Substitutions in a minibinder against a Brevibacillus TNase-like protein

A tryptophan on a helix marked one edge of the site on this target, a TNase-like domain-containing protein from Brevibacillus. Most of the remaining site was strand and loop. The structures and the effect of each sequence change were inferred computationally, and nothing was measured.

Target sequence: MIFLSDHMKETADIMAGYITGRLFVENGTVGIQRSNGQELYLGEGDHIEVRNGDEYQPVTTWDALTAKTVEGWPLYAGLYARVKQMEKETLTVVEVSDSVTKLIYGIYFSRELAEQAVAKSDKNWWSGEPVYKELKGVSCEI

Starting binder, 80 residues: SNEPKQKFVLRFPDGSSKDISKEDVEFDFDPKTGELTIEFSEKLRLKIREEVKKHGKVYLTVLYKKDGKSLTLNLEIENN

Each trial altered the baseline, meaning the best binder so far, which was initially the starting design. All substitutions were in the binder.

1. With glutamate 42 to lysine, arginine 49 to isoleucine, serine 70 to alanine and leucine 75 to asparagine in place, the binder was predicted to underperform the baseline. No reliable pose emerged, leaving only the old contacts as evidence. Isoleucine could not replace the hydrogen bond from the binder's helical Arg49 to target Thr101's backbone, and polar asparagine probably suited target Val93 and Ile107 less than leucine had.

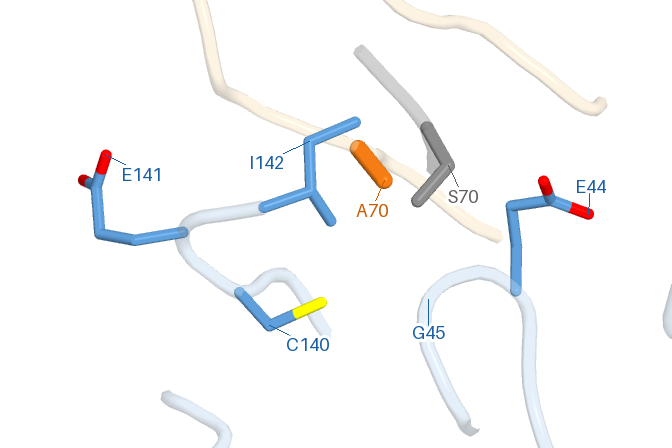
Serine 70 to alanine near target Glu44, Cys140 and Ile142, with the old side chain gray, the new one orange and target residues blue. Throughout, dashed lines are the polar contacts of just the one model drawn; the discussion ignores those that don't recur across predictions.

2. Under leucine 36 to glutamine and tyrosine 64 to serine, predicted affinity fell sharply. The variant could not be placed confidently. Leu36, on binder strand 4, had packed against target Phe109 and paired with its backbone. Tyr64 on strand 5 had no steady target contact, though removing its ring may have disturbed the binder's fold.

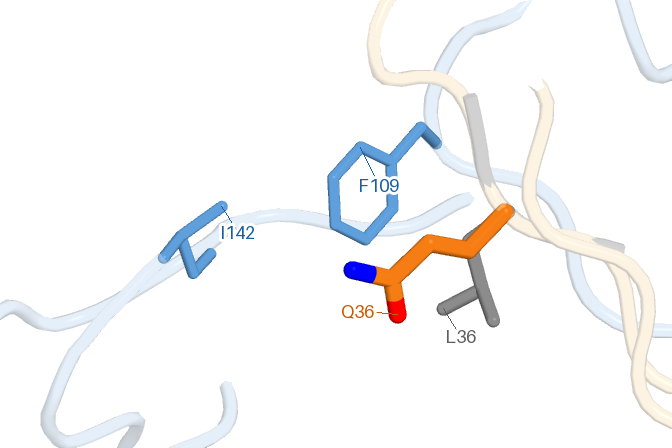
Leucine 36 to glutamine, laid onto the earlier pose, with target Phe109 and Ile142.

3. The modelled grip of the variant carrying phenylalanine 40 to tryptophan, glutamate 42 to arginine, leucine 63 to isoleucine and glutamate 76 to phenylalanine loosened greatly. Its position was uncertain. Phe40 on binder strand 4 had rested on target Ile104 and Ile107, where tryptophan may have been too bulky, but the other substitutions could equally have contributed.

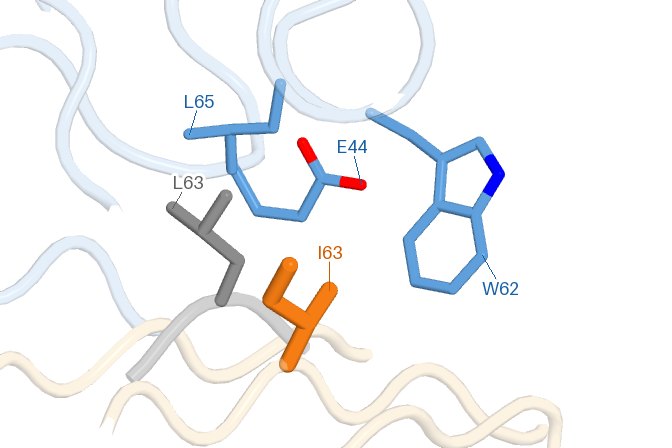
Leucine 63 to isoleucine, with target Glu44, Trp62 and Leu65.

4. With glutamine 6 to valine and glutamate 39 to arginine, the binder was predicted to fall far short of the baseline. It found no dependable pose. Binder Gln6 had only grazed target Trp62, whereas Glu39 on strand 4 had packed against and hydrogen-bonded to target Tyr108. Replacing that acceptor with a positive donor seemed the likelier cause.

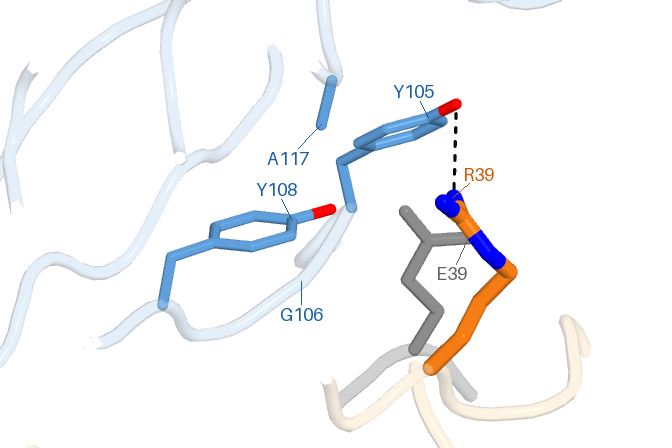
Glutamate 39 to arginine, with target Tyr105, Tyr108 and Ala117.

5. Under aspartate 19 to serine and isoleucine 38 to valine, computed affinity went down. The binding geometry was unresolved. Binder Asp19 had made no steady target contact, and Ile38 on strand 4 had paired with target Ile107 through backbone atoms that valine also has. The contacts therefore did not explain the loss.

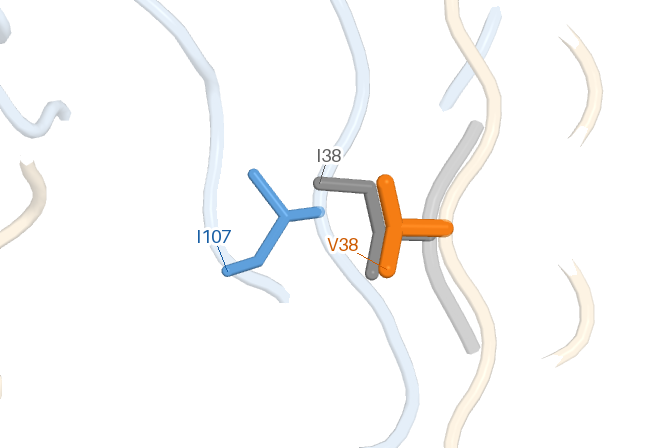
Isoleucine 38 to valine, laid onto the earlier pose, with target Ile107.

6. The predicted grip of the glycine 15 to serine and isoleucine 77 to lysine variant loosened. No trustworthy complex was obtained. Binder Gly15 on strand 2 had made a backbone hydrogen bond to target Asn27, and Ile77 on strand 6 had touched target Ile104, a hydrophobic neighbour that plausibly suited a charge poorly.

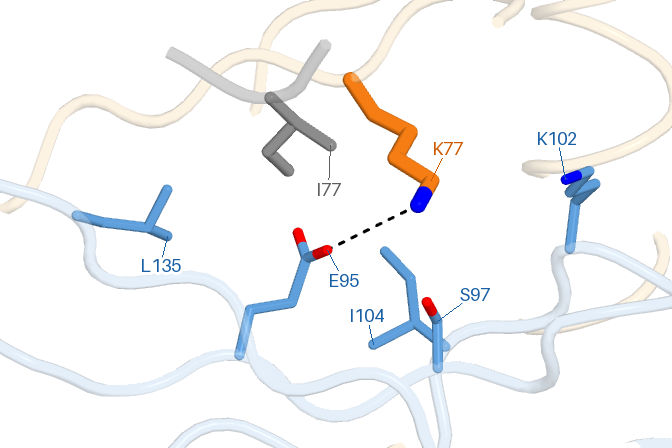
Isoleucine 77 to lysine, with target Glu95, Ile104 and Leu135.

7. With glutamate 39 to methionine and leucine 46 to methionine, the binder was expected to bind less well than the baseline. Its placement was unreliable. Methionine could not reproduce the carboxylate's hydrogen bond to target Tyr108, and on the binder's helix its flexible chain may have fitted target Leu103 less snugly than Leu46 had.

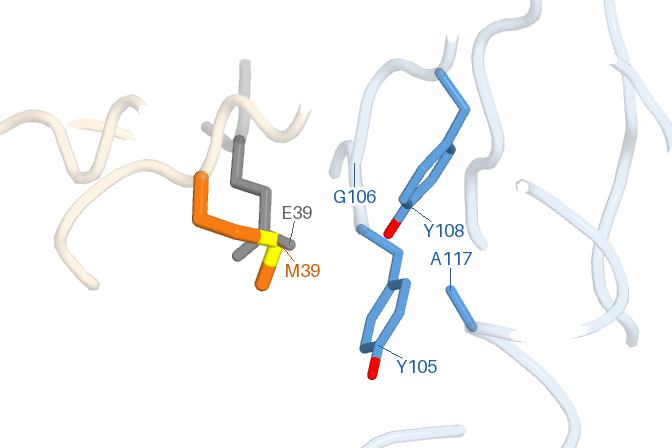
Glutamate 39 to methionine, with target Tyr105, Tyr108 and Ala117.

8. Under leucine 36 to serine and leucine 46 to isoleucine, predicted affinity declined. The pose was again doubtful. Serine offered target Phe109 less hydrophobic surface, while beta-branched isoleucine, less comfortable in helices, may have met target Leu103 poorly. The two effects could not be separated.

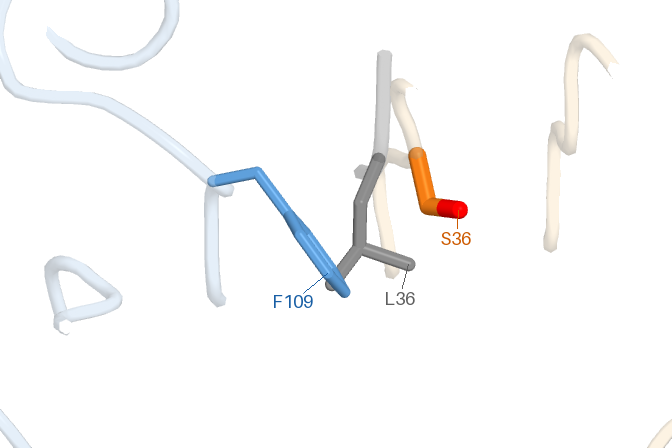
Leucine 36 to serine, with target Phe109.

9. The computed grip of the glutamate 39 to glutamine and asparagine 80 to arginine variant weakened. No convincing arrangement emerged. Glutamine could in principle still bond to target Tyr108, but lacked the charge. At the binder's C-terminus, arginine may have been too long to preserve Asn80's hydrogen bond to target Ser97.

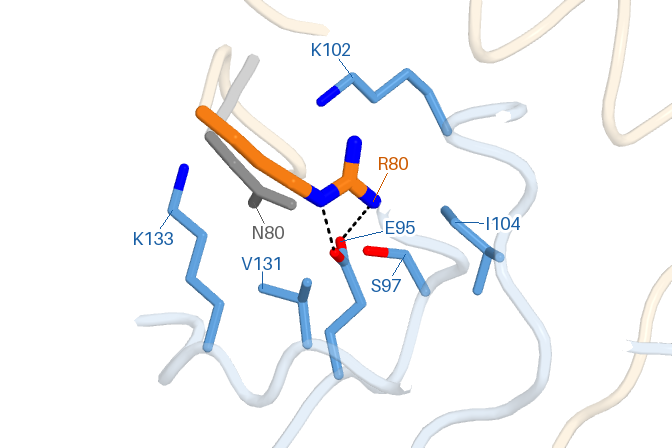
Asparagine 80 to arginine, with target Glu95, Ser97 and Lys133.

10. With lysine 7 to threonine, serine 17 to histidine, lysine 69 to tyrosine and isoleucine 77 to histidine, the binder was predicted to trail the baseline. The original strand residues had touched target Trp62, Asn27, Ile142 and Ile104, respectively. Without a credible new pose, no single cause stood out, although position 77 had again become more polar.

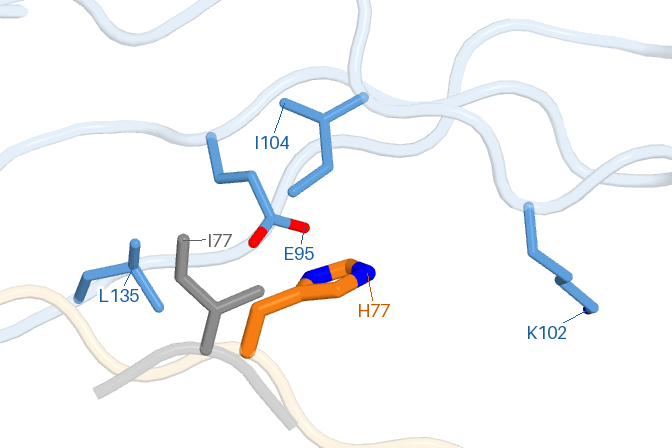
Isoleucine 77 to histidine, laid onto the earlier pose, with target Ile104 and Leu135.

11. Under glutamate 26 to aspartate and glutamate 35 to aspartate, predicted affinity went up, and this variant became the baseline. Both shortened a side chain while keeping its charge. Binder position 26 on strand 3 still had no steady target contact, and position 35 on strand 4 still touched target Leu113. Elsewhere, binder Gly15 lost target Asn27, and binder Phe29 and Leu71 lost target Ile142. None of this accounted for the gain.

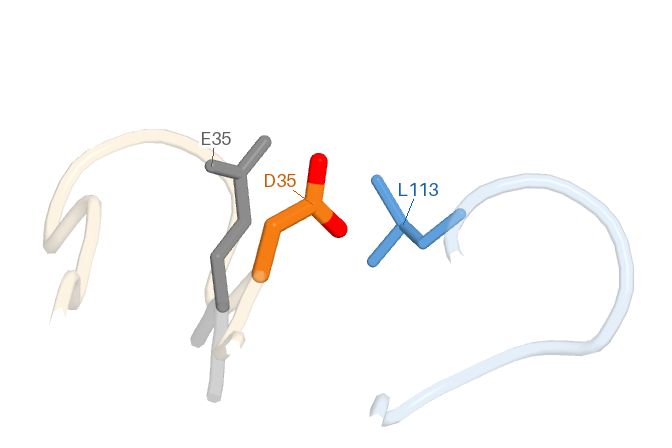
Glutamate 35 to aspartate, with target Leu113.

12. The modelled grip of the variant with leucine 36 to glutamine, arginine 45 to tyrosine, isoleucine 48 to leucine and leucine 73 to serine slackened. The pose shifted. Binder Gln36 still touched target Phe109 but lost the backbone pairing. On the helix, Tyr45 gained target Gly106 but gave up arginine's reach to target Trp125 and its bond to target Ile104's backbone. Binder Ser73 bonded to the backbone of target Gly137 and Val138, which apparently did not compensate, and binder Glu39 lost its bond to target Tyr108.

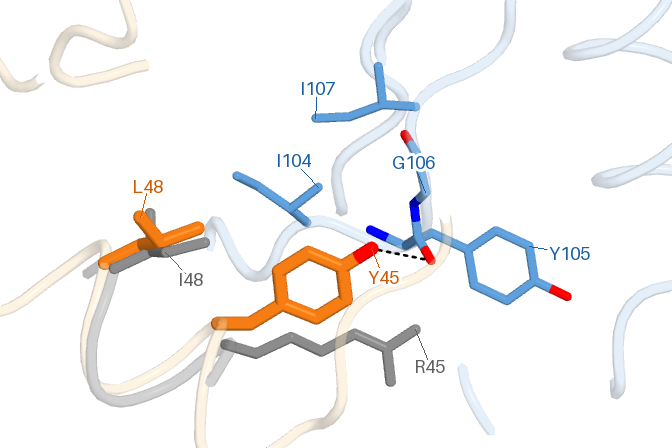
Arginine 45 to tyrosine and isoleucine 48 to leucine, with the old binder laid onto the new pose beside target Ile104, Tyr105, Gly106 and Ile107.

13. With threonine 72 to methionine and leucine 75 to isoleucine, the binder was predicted to outbind the baseline, and replaced it. Both sat on strand 6. Thr72 had touched target Glu44, whereas Met72 packed against target Cys140 and Ile142 and paired with Cys140's backbone. Binder Ile75 kept target Val93 and Ile107 and added Leu135. Binder Ser70 also gained backbone pairing with target Ile142, so a better-seated strand was a plausible explanation.

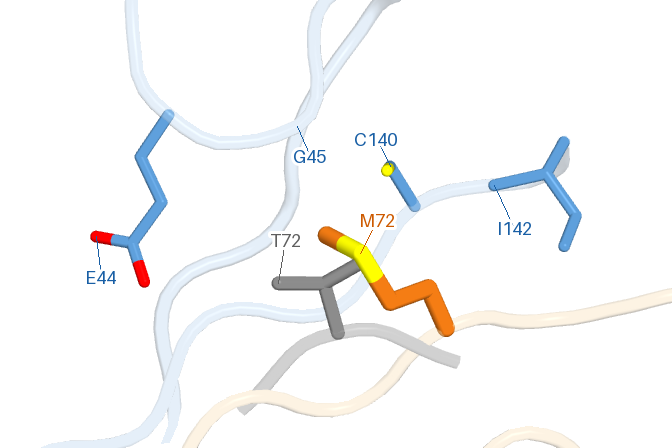
Threonine 72 to methionine, with target Glu44, Cys140 and Ile142.

14. Under leucine 36 to serine and asparagine 74 to valine, computed affinity held about steady, and the baseline stayed. Binder Ser36 kept both packing and backbone pairing with target Phe109. Val74 on strand 6 lost asparagine's hydrogen bond to target Glu44 but remained paired with target Val138. The backbone seemed to matter more than the side chain at these positions.

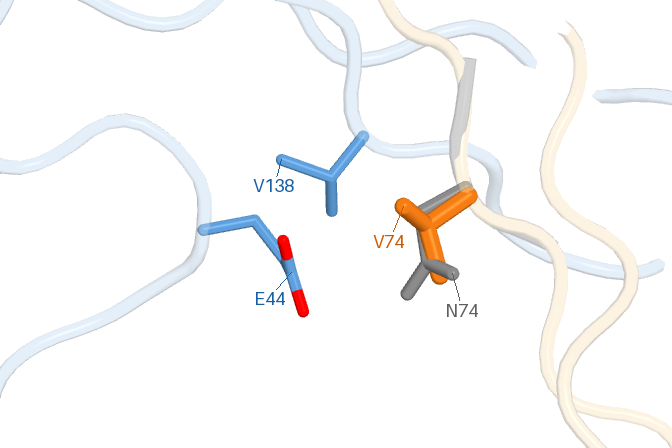
Asparagine 74 to valine, with target Glu44 and Val138.

15. The predicted grip of the variant with isoleucine 38 to lysine, leucine 71 to isoleucine, asparagine 74 to leucine and asparagine 80 to serine loosened drastically. It could not be positioned reliably. Lysine put a charge on binder strand 4 opposite hydrophobic target Ile107, a plausible cause. However, the other replaced residues had contacted target Glu141, Glu44, Val138 and Lys133, so blame remained uncertain.

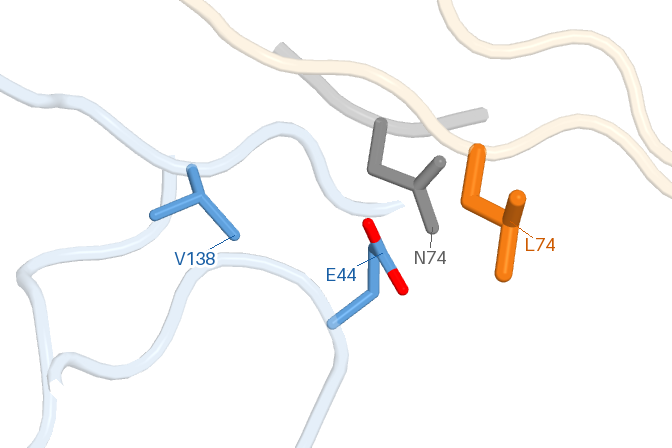
Asparagine 74 to leucine, with target Glu44 and Val138.

16. With lysine 5 to valine, arginine 11 to serine, phenylalanine 27 to tyrosine and serine 70 to lysine, the binder was predicted to surpass the baseline, and was carried forward. The first three new residues made no steady target contact. Lys70 on strand 6 kept the backbone pairing with target Ile142 but lost serine's packing there. On binder strand 4, Asp35, Thr37 and Glu39 gained contact with target Phe109, Leu113 and Tyr105, respectively, suggesting an indirect benefit.

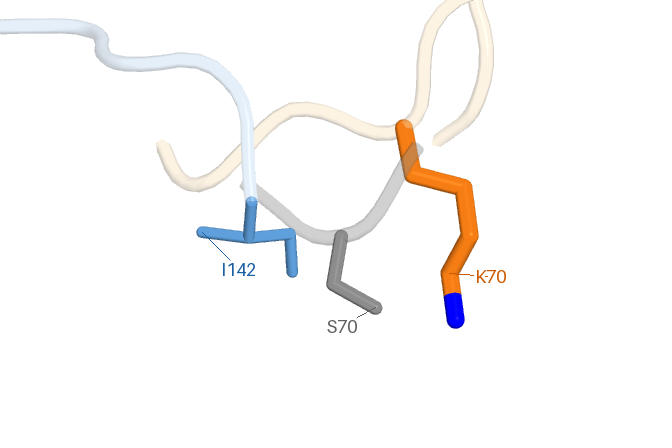
Serine 70 to lysine, with target Ile142.

17. Under glutamate 39 to methionine and tyrosine 64 to phenylalanine, expected affinity dropped. Binder Met39 still touched target Tyr105 but lost both packing and hydrogen bonding with target Tyr108. Binder Tyr64 had by now come to rest against target Phe109, and phenylalanine did not keep that contact. Either loss could have mattered.

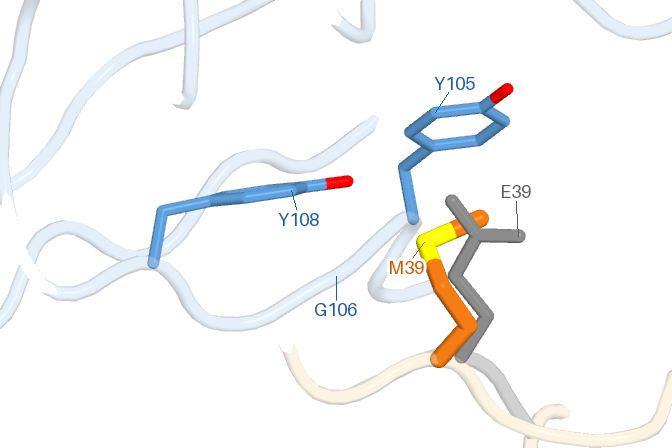
Glutamate 39 to methionine, with the old binder laid onto the new pose beside target Tyr105, Gly106 and Tyr108.

18. The modelled grip of the variant with serine 11 to arginine, aspartate 26 to glutamate, leucine 46 to isoleucine and methionine 72 to threonine loosened. Binder Arg11 reached target Trp62, and Glu26 made no steady contact. On the helix, Ile46 only brushed target Leu103. Binder Thr72 kept the backbone pairing with target Cys140 and added a bond to target Ser139, but no longer packed on Cys140. Thinner hydrophobic packing may have outweighed the additions.

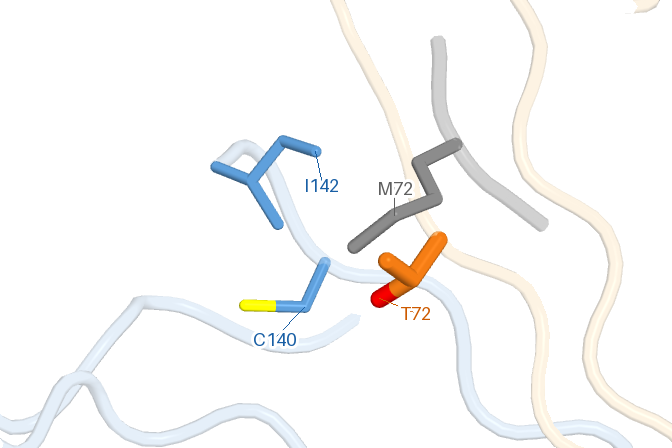
Methionine 72 to threonine, with target Cys140 and Ile142.

The best design came from trial 16 and also carried the substitutions of trials 11 and 13. Its interface was modelled confidently, and it was predicted to bind far better than the start.

Final binder: SNEPVQKFVLSFPDGSSKDISKEDVDYDFDPKTGDLTIEFSEKLRLKIREEVKKHGKVYLTVLYKKDGKKLMLNIEIENN

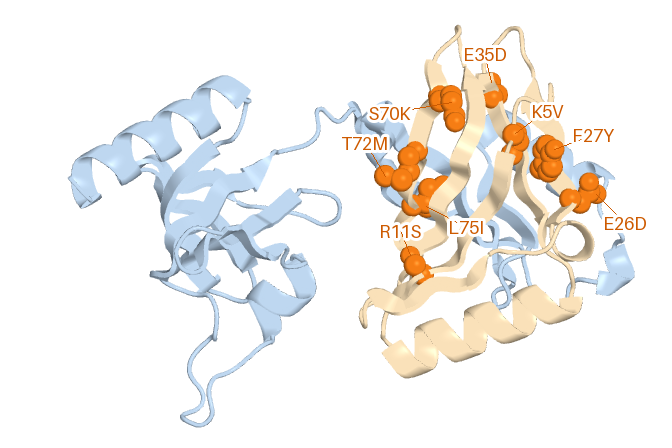
The whole final complex, with the target pale blue, the binder pale orange and side chains that differ from the start as orange spheres.

Overall, the predictions favored two binder strands pairing with the target's backbone: positions 36 and 38 with target Phe109 and Ile107, and positions 70, 72 and 74 with target Ile142, Cys140 and Val138. Side chains at 36, 70 and 74 had some latitude where that pairing survived.

The favored hydrophobic residues were binder Phe40 against target Ile104 and Ile107, Leu46 against Leu103, Met72 against Cys140 and Ile142, and Ile75 against Val93 and Leu135. Binder Tyr64 and Leu73 also packed on target Phe109. Among polar residues, the predictions favored binder Glu39 bonding to target Tyr108, and helical Arg45 and Arg49 reaching the target backbone at Ile104, Tyr105 and Thr101.

They disfavored variants that replaced binder Glu39, Arg45 or Leu46, enlarged Phe40, or put polar side chains at 38, 75 or 77. No substitution was tested alone, so each of these preferences remained an inference.